A phenylalanine on a surface loop is the most distinctive residue of this site, which lies on a pyridoxamine 5'-phosphate oxidase N-terminal domain-containing protein from Bacillota. The binder is a helical miniprotein of 79 residues. Every structure here is a model, and computation rather than experiment decides whether a substitution strengthens binding, weakens it or leaves it alone.

Target sequence: MNKLDENVKKLLNESKAWIMSTMDTTPNAVPILFKKMDNEDNLILFDVFMKKSIENIKKNSQIAITIYNDETLEGYQLKGTATYSIDSKLLEEGNSITSKINLTTKGAVIVNVKETFILTPGPNNGHIL

Starting binder: SNSSADEEEEEALAMSLIALYLQGNQDDNEFSEETLEQLMEVAEEILKQTSDDEARDALRSLIKSIGRQLDALRAAESQ

Here is the predicted structure of the unmutated complex.
Amino acid sequence: MNKLDENVKKLLNESKAWIMSTMDTTPNAVPILFKKMDNEDNLILFDVFMKKSIENIKKNSQIAITIYNDETLEGYQLKGTATYSIDSKLLEEGNSITSKINLTTKGAVIVNVKETFILTPGPNNGHIL
Amino acid sequence: SNSSADEEEEEALAMSLIALYLQGNQDDNEFSEETLEQLMEVAEEILKQTSDDEARDALRSLIKSIGRQLDALRAAESQ
């Protein structure tokens, strides 16, 4: 459940942006480029200027992360739960980059992935990994 | 005079600023005048130190976008 498939991790690392989908009563989907994976296969999306996504997560922790390679058509939708963290180690990580451009990392969205859906066209499209 | 590694770092800083500005705009962040002024100052400083043509073009586009946003906000506040 917590362990991501190796191909999913590869695409996560290769993707410049992860599409973060949240909702309260209506869906919101935004590309996030300032992100990483931690050692436990959680997804970390750093908050510098997020607004609507954070408001949604506070009311509804359900979240989806979509990754897609438009050259190979490989893609996954990772669904799970989001929490918001101001942990000092995460802030230090984000600030190691944002301080170079005089900005401050406010926190991070931490995604615990529960289900991974295959988006790649073919016989396995829509299956759960 | 700048090495290839320095140009890559300059481009990375420019792209990071652009990405973070877009993070806010795409996620309904209504930037304050103070935040927009800070973003403008940072963008202009990075532009001064950027030699890569593509990064400079991207930074100029960013500066124009921030400027339009500042103008709109100041016009609205004077109403």
């Amino acid at each position: 459940m917590n362990k991501l498939d190796e191909n999913v991790k590869k695409l996560l690392n290769e993707s410049k942006a992860w599409i973060m989908s949240t909702m309260d009563t209506t869906p919101n989907a935004v590309p996030i480029l300032f992100k990483k994976m931690d050692n436990e296969d959680n997804l970390i999306l750093f908050d510098v200027f997020m607004k609507k996504s954070i408001e949604n997560i506070k009311k509804n922790s359900q979240i989806a992360i979509t990754i897609y390679n438009d050259e190979t058509l490989e893609g996954y939708q990772l669904k799970g739960t989001a929490t918001y963290s101001i942990d000092s180690k995460l802030l230090e990580e984000g600030n190691s980059i944002t301080s170079k451009i005089n900005l401050t990392t406010k926190g991070a969205v931490i995604v615990n992935v529960k289900e991974t859906f295959i988006l790649t066209p073919g016989p396995n499209n829509g299956h759960i990994l | 005079s700048n090495s290839s590694a320095d140009e890559e770092e300059e481009e990375a800083l420019a792209m990071s600023l652009i990405a973070l500005y877009l993070q806010g705009n795409q996620d309904d962040n209504e930037f304050s005048e103070e935040t927009l002024e800070q973003l403008m100052e940072v963008a202009e400083e990075i532009l001064k130190q950027t030699s890569d043509d593509e990064a400079r073009d991207a930074l100029r586009s960013l500066i124009k976008s921030i400027g339009r946003q500042l103008d709109a906000l100041r016009a609205a506040e004077s109403q």

That phenylalanine, F49, has V48, F34, I101 and L103 as hydrophobic companions in the site, while N28 and K51 to S53 of the target offer polar groups. Each design is made from the parent, meaning the best binder so far, and compared with it. Substitutions are always in the binder.

## Design 1

Problem: In the parent, L13 rests on the target's K100 and I101, Q26 lies against P31, and N29 touches K51 and hydrogen-bonds to the F49 backbone. What does L13N+Q26E+N29V do?

Solution: Predicted affinity falls sharply, and no reliable complex emerges. Asparagine probably covers I101 poorly, and valine has no side-chain group for hydrogen bonding, but the three effects cannot be separated.

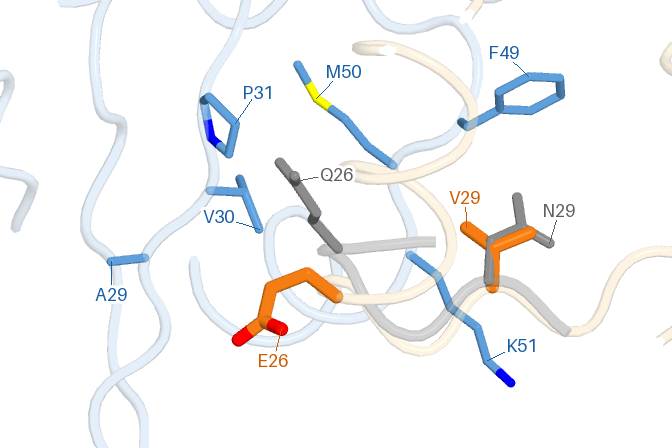
N29V and Q26E near target P31, F49 and K51, with old side chains gray, new ones orange and target residues blue. These views use one predicted model apiece and draw its polar contacts as dashes; some don't hold up in repeat predictions, and the text doesn't count them.

## Design 2

Problem: L20 sits against the target's F34, V48 and F49, and Q23 hydrogen-bonds to the backbone of F46, V48, F49 and M50. Q26 meets target P31, and Y21 has no lasting contact. How does L20N+Y21H+Q23E+Q26F fare?

Solution: It underperforms badly in silico, leaving the binder's placement uncertain. Plausibly, asparagine is too polar for the hydrophobic patch, and glutamate cannot donate hydrogen bonds as glutamine does.

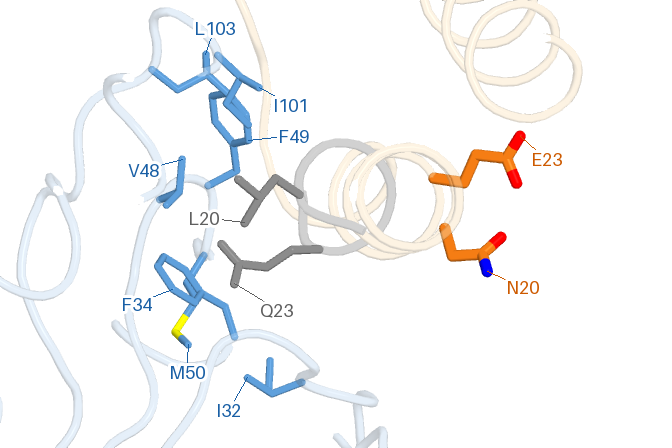
Q23E and L20N, overlaid on the parent's pose, near target F34, V48, F49 and M50.

## Design 3

Problem: D27 hydrogen-bonds to the target's N28 and S53 and to the backbone from K51 to S53. Q23 bonds to the target backbone around F49, while L17 and V42 touch I101. What follows from L17F+Q23R+D27N+V42T?

Solution: The predicted effect is strongly negative, with no trustworthy bound structure. Aspartate's charge may matter beside backbone amides and lysines, though the bulkier residues at 17 and 23 could equally be responsible.

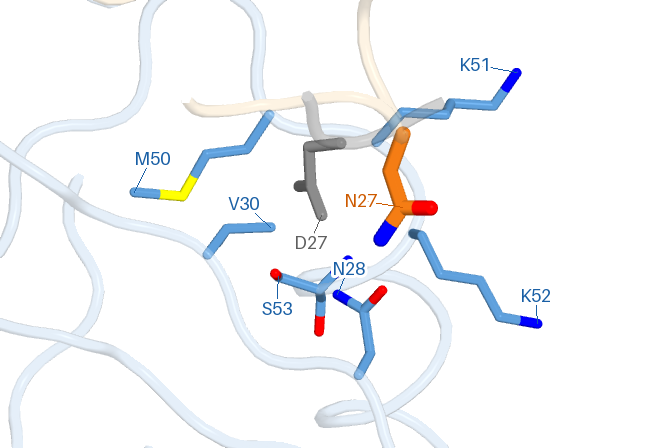
D27N, overlaid on the parent's pose, near target N28, K51, K52 and S53.

## Design 4

Problem: R68, in the binder's third helix, has no stable contact with the target. What is the effect of R68Q?

Solution: Predicted affinity is essentially unchanged, and the parent stays. Glutamine finds no partner either, which probably explains the tie. Elsewhere, D27 gains a hydrogen bond to the target's K52 backbone, and L17 loses touch with I101.

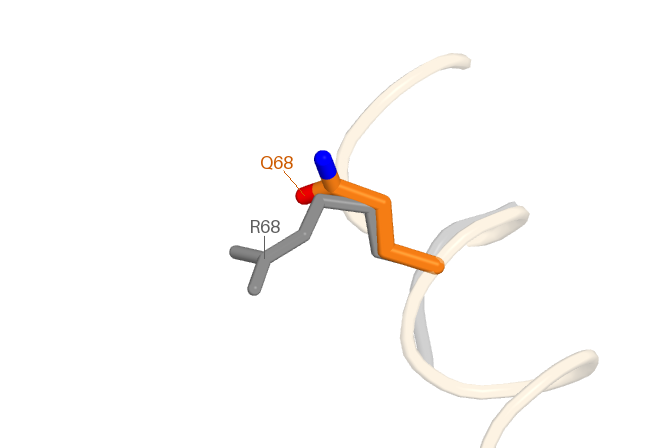
R68Q, with no target residue near enough to draw.

## Design 5

Problem: L17 touches the target's I101, L20 covers F34, V48 and F49, and L39 reaches F49 and L103 from the second helix. What happens with L17A+L20Y+L39K?

Solution: The combination is computed to be highly unfavorable, and the binder cannot be placed with confidence. Shrinking one leucine, enlarging another and giving a third a charge likely spoils the hydrophobic face.

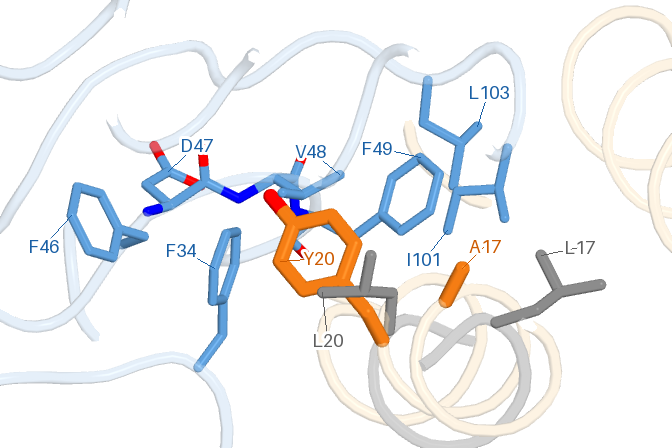
L20Y and L17A, overlaid on the parent's pose, near target F34, F49, I101 and L103.

## Design 6

Problem: L13 lies on the target's K100 and I101, Q26 on P31, and the loop residue D28 on K52. How does L13F+Q26D+D28E compare?

Solution: Predicted affinity drops steeply. No dependable complex is available to show why. Phenylalanine might crowd I101, or the short, charged aspartate might suit the proline poorly.

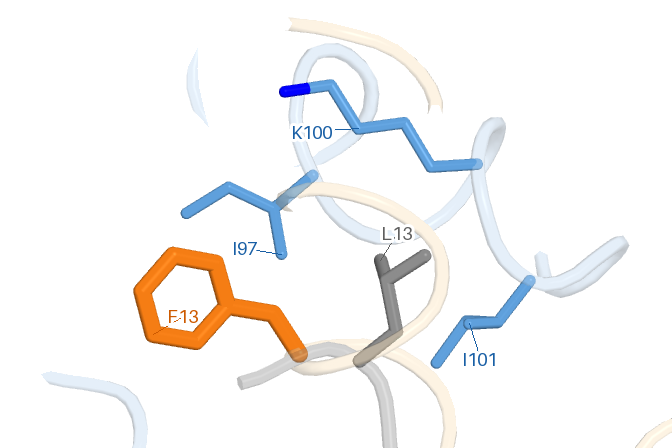
L13F, overlaid on the parent's pose, near target I97, K100 and I101.

## Design 7

Problem: L20, F31 and L39 all press against the target's F49, and V42 against I101. What does L20Q+F31M+L39M+V42M bring?

Solution: It heavily underperforms the parent in silico and yields no convincing binding mode. A polar glutamine and flexible methionines may enclose F49 and I101 less well, though no single substitution can be blamed.

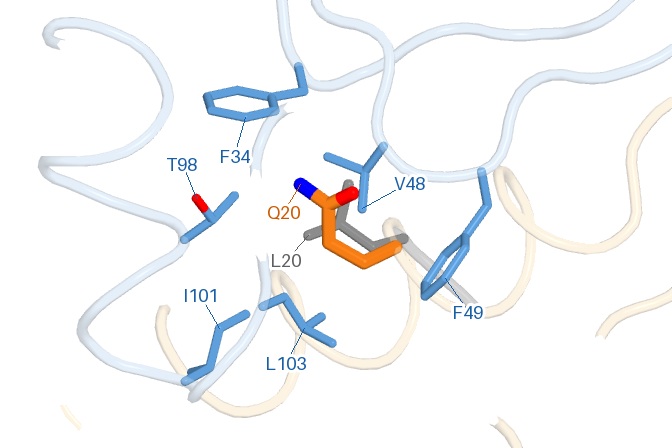
L20Q, overlaid on the parent's pose, near target F34, V48, F49 and L103.

## Design 8

Problem: V42, on the second helix, contacts the target's I101. What does V42T do alone?

Solution: The predicted effect is positive, and this design becomes the parent. T42 still touches I101, and D27 adds a hydrogen bond to the target's K52 backbone. Threonine keeps valine's branched shape while offering a hydroxyl, which may suit the neighboring target residue N102. Design 3 therefore probably suffers from its other substitutions.

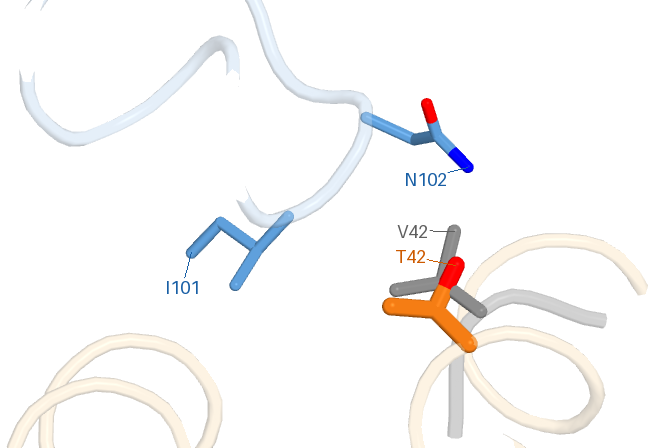
V42T beside target I101 and N102.

## Design 9

Problem: In this parent, L20 touches the target's F34, V48, F49 and L103, D28 leans on K52, and N29 bonds to the F49 backbone. What comes of L20V+D28G+N29Y?

Solution: Predicted affinity rises, and all three are carried forward. V20 holds the same partners except L103, and G28 only grazes K51. Y29 lies against the target's F49 and K51 and hydrogen-bonds to K106. Q23 loses its backbone bonds to F46, V48 and F49 and now meets I32. Tyrosine's ring and hydroxyl offer an attractive explanation, but the smaller valine or a more flexible loop could contribute.

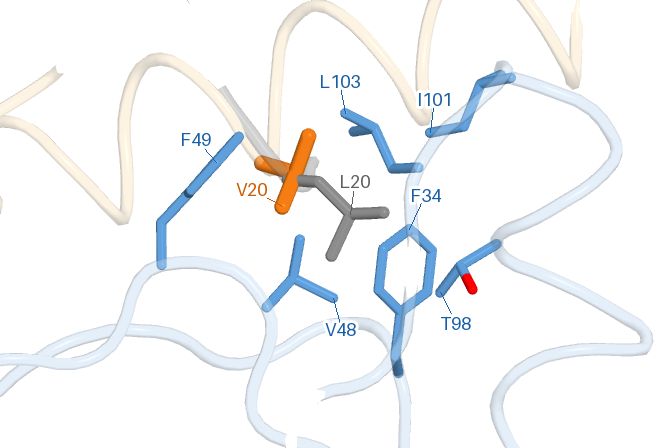
L20V among target F34, V48, F49 and L103.

## Design 10

Problem: S16 touches the target's F34, Q23 rests on I32, and G28 brushes K51. How does S16L+Q23F+G28Q fare?

Solution: It is computed to be very unfavorable, with no credible docked arrangement. An aromatic ring may not fit at 23, or the loop may now depend on glycine's flexibility.

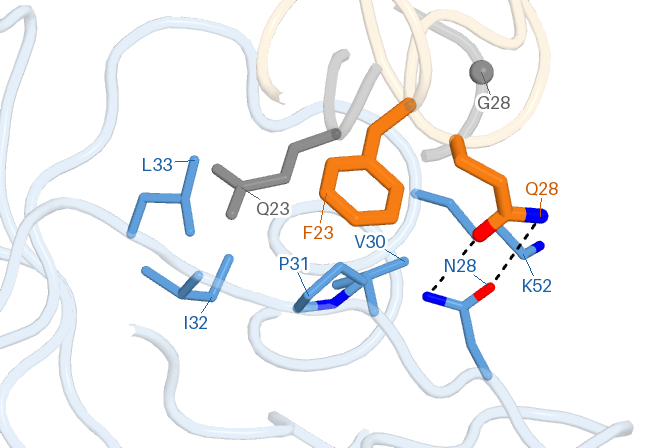
G28Q and Q23F near target V30, P31, I32 and K52.

## Design 11

Problem: S16 contacts the target's F34 and T35 contacts F49, while Q38 and E45 just reach N102. What is the result of S16L+T35E+Q38N+E45Q?

Solution: It outperforms the parent in silico and replaces it. L16 spans the target's F34 and I101, and N38 hydrogen-bonds to the N102 backbone. E35 and Q45 make only glancing contacts. Binder E9 gains a salt bridge to K100, while V20 leaves F34. Leucine plausibly covers the hydrophobic surface better than serine, although its share is not isolated. It is evidently tolerated, pointing to the other substitutions in design 10.

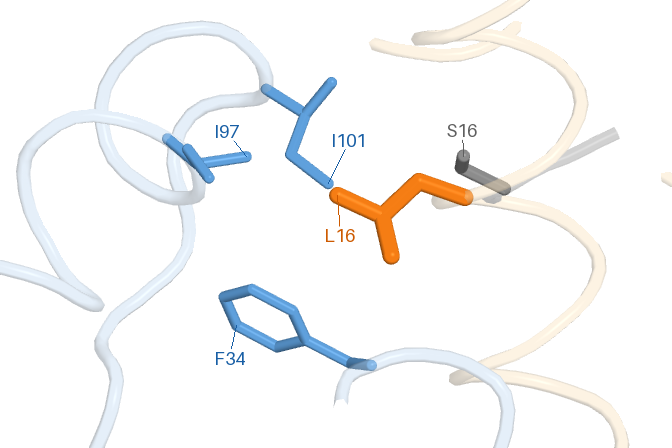
S16L beside target F34, I97 and I101.

## Design 12

Problem: E9 pairs with the target's K100, E30 skims K51, and F31 rests on F49. What does E9L+E30A+F31Y do?

Solution: Predicted affinity falls. Y31 still meets F49, but neither L9 nor A30 holds a contact. Removing acidic groups near target lysines is a likely cost, and the added hydroxyl at 31 cannot be ruled out.

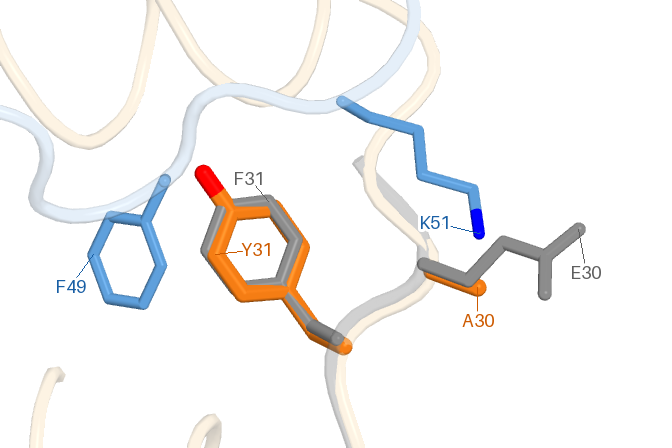
F31Y and E30A near target F49 and K51.

## Design 13

Problem: D27 hydrogen-bonds to the target's N28 and the K51 to S53 stretch, and L39 touches F49 and L103. G24 and E30 lightly brush F49 and K51, respectively. What about G24A+D27S+E30Q+L39F?

Solution: The predicted effect is large and negative. S27 retains only a faint touch on target V30, and Q30 has no steady partner. A24 and F39 meet F49, but position 39 loses L103, and the E9 salt bridge disappears. Serine, short and neutral, seems unable to sustain aspartate's network, the likeliest of several causes.

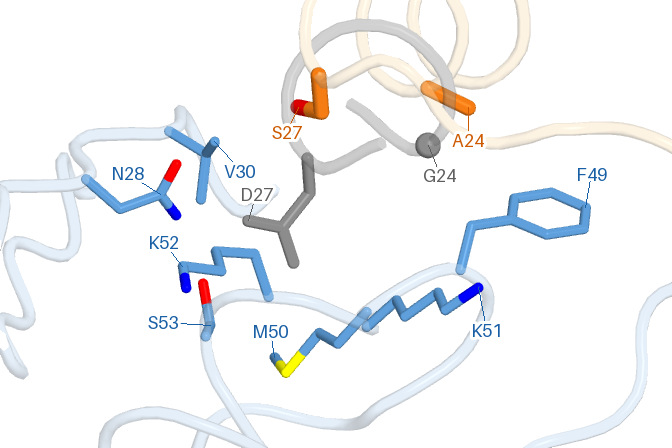
D27S and G24A near target N28, V30, F49 and K51 to S53.

## Design 14

Problem: Q23 now lies against the target's I32, without its original backbone hydrogen bonds. What is the effect of Q23A?

Solution: The substitution is computed to be unfavorable. A23 touches target P31 instead. Elsewhere, E9 and L13 lose K100 and D27 stops packing against K51, despite gains that include a salt bridge from E35 to K106. Glutamine's length may help seat the first helix.

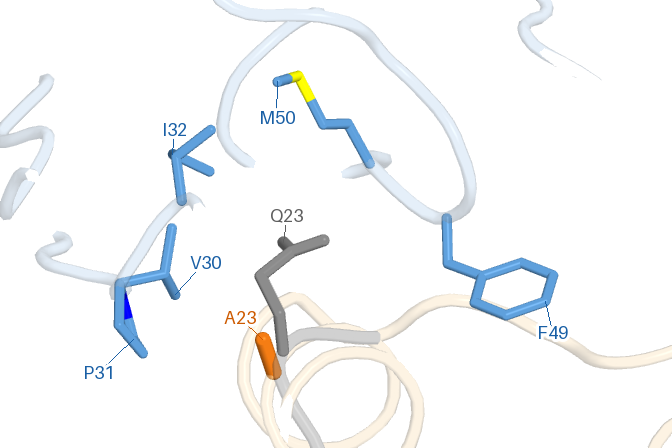
Q23A near target V30, P31, I32 and M50.

## Design 15

Problem: E33, in the second helix, makes no persistent target contact. How does E33D compare?

Solution: The predicted effect is neutral, so the parent is kept. D33 likewise has no partner, although Q23 picks up a contact with target V30. Keeping the same charge outside the interface presumably changes little.

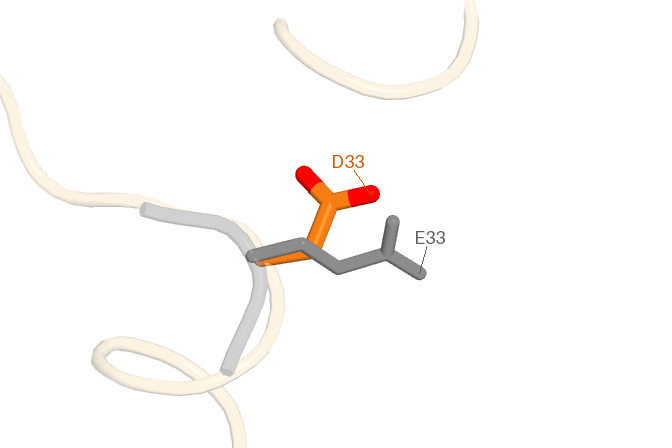
E33D, with no target residue near enough to draw.

## Design 16

Problem: E9 forms a salt bridge with the target's K100, L13 covers K100 and I101, and E30 grazes K51. What follows from E9K+L13I+E30L?

Solution: It underperforms in silico. K9 and L30 have no stable contacts, and I13 scarcely reaches I101. Lysine may be repelled by K100, and isoleucine's branching may fit this surface less well than leucine's.

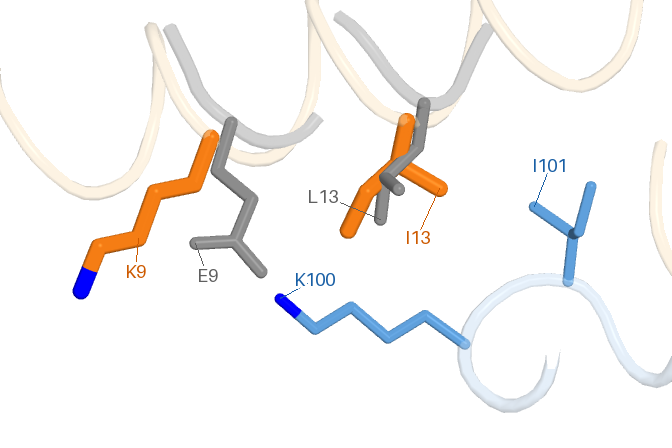
L13I and E9K beside target K100 and I101.

## Design 17

Problem: G24 just reaches the target's F49, Q26 rests on P31, and Y29 touches F49 and K51 while bonding to K106. What does G24W+Q26Y+Y29F do?

Solution: Predicted affinity falls a long way. Neither W24 nor Y26 keeps a steady contact, and F29 retains only F49. Binder N38 also loses its bond to N102. The missing hydroxyl accounts for the lost K106 bond, and the large new rings may disturb how the binder sits.

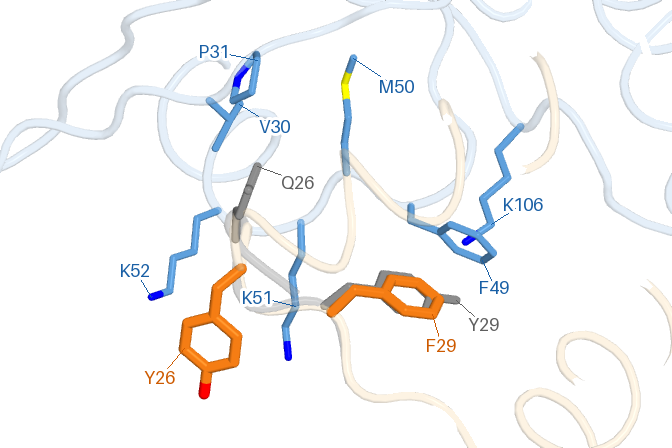
Y29F and Q26Y near target P31, F49, K51 and K106.

## What the target wants

The best binder is design 11, whose predicted binding is far better than that of the start, with a confidently modelled interface. In all, it carries S16L+L20V+D28G+N29Y+T35E+Q38N+V42T+E45Q.

Final sequence: SNSSADEEEEEALAMLLIAVYLQGNQDGYEFSEEELENLMETAEQILKQTSDDEARDALRSLIKSIGRQLDALRAAESQ

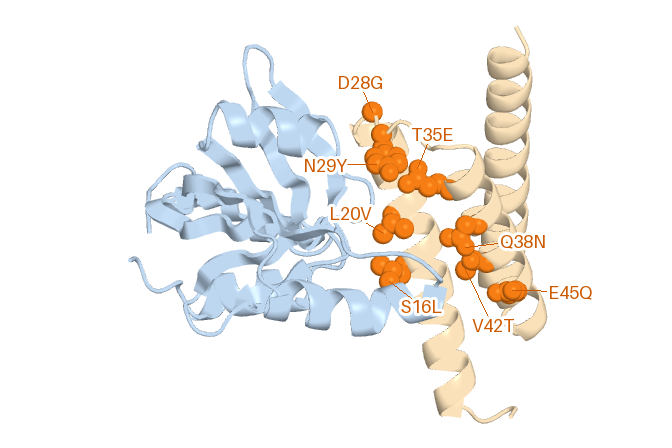
The final complex, with the target pale blue, the binder pale orange and side chains that differ from the start as orange spheres.

The predictions favor a closely fitted hydrophobic face. Binder V20, Y29, F31 and L39 surround the target's F49, while L13, L16, L17 and T42 cover I101. Position 20 appears to suit a modest aliphatic side chain, 13 and 39 a leucine, and 29 a ring with a hydroxyl for target K106.

They also favor specific polar partners: aspartate at 27 for the target's N28 and K51 to S53, glutamate at 9 for K100, and asparagine at 38 and threonine at 42, both hydrogen-bonded to N102 in the final model. Single substitutions support threonine over valine at 42 and glutamine over alanine at 23. The other preferences are inferred from combinations.

With that caution, the predictions argue against polar or bulky replacements at 13, 20 and 39, removing the negative charge at 9 or 27, and large aromatic rings at 23, 24 and 26. The substitutions tried away from the interface, at 33 and 68, leave predicted binding about where it is.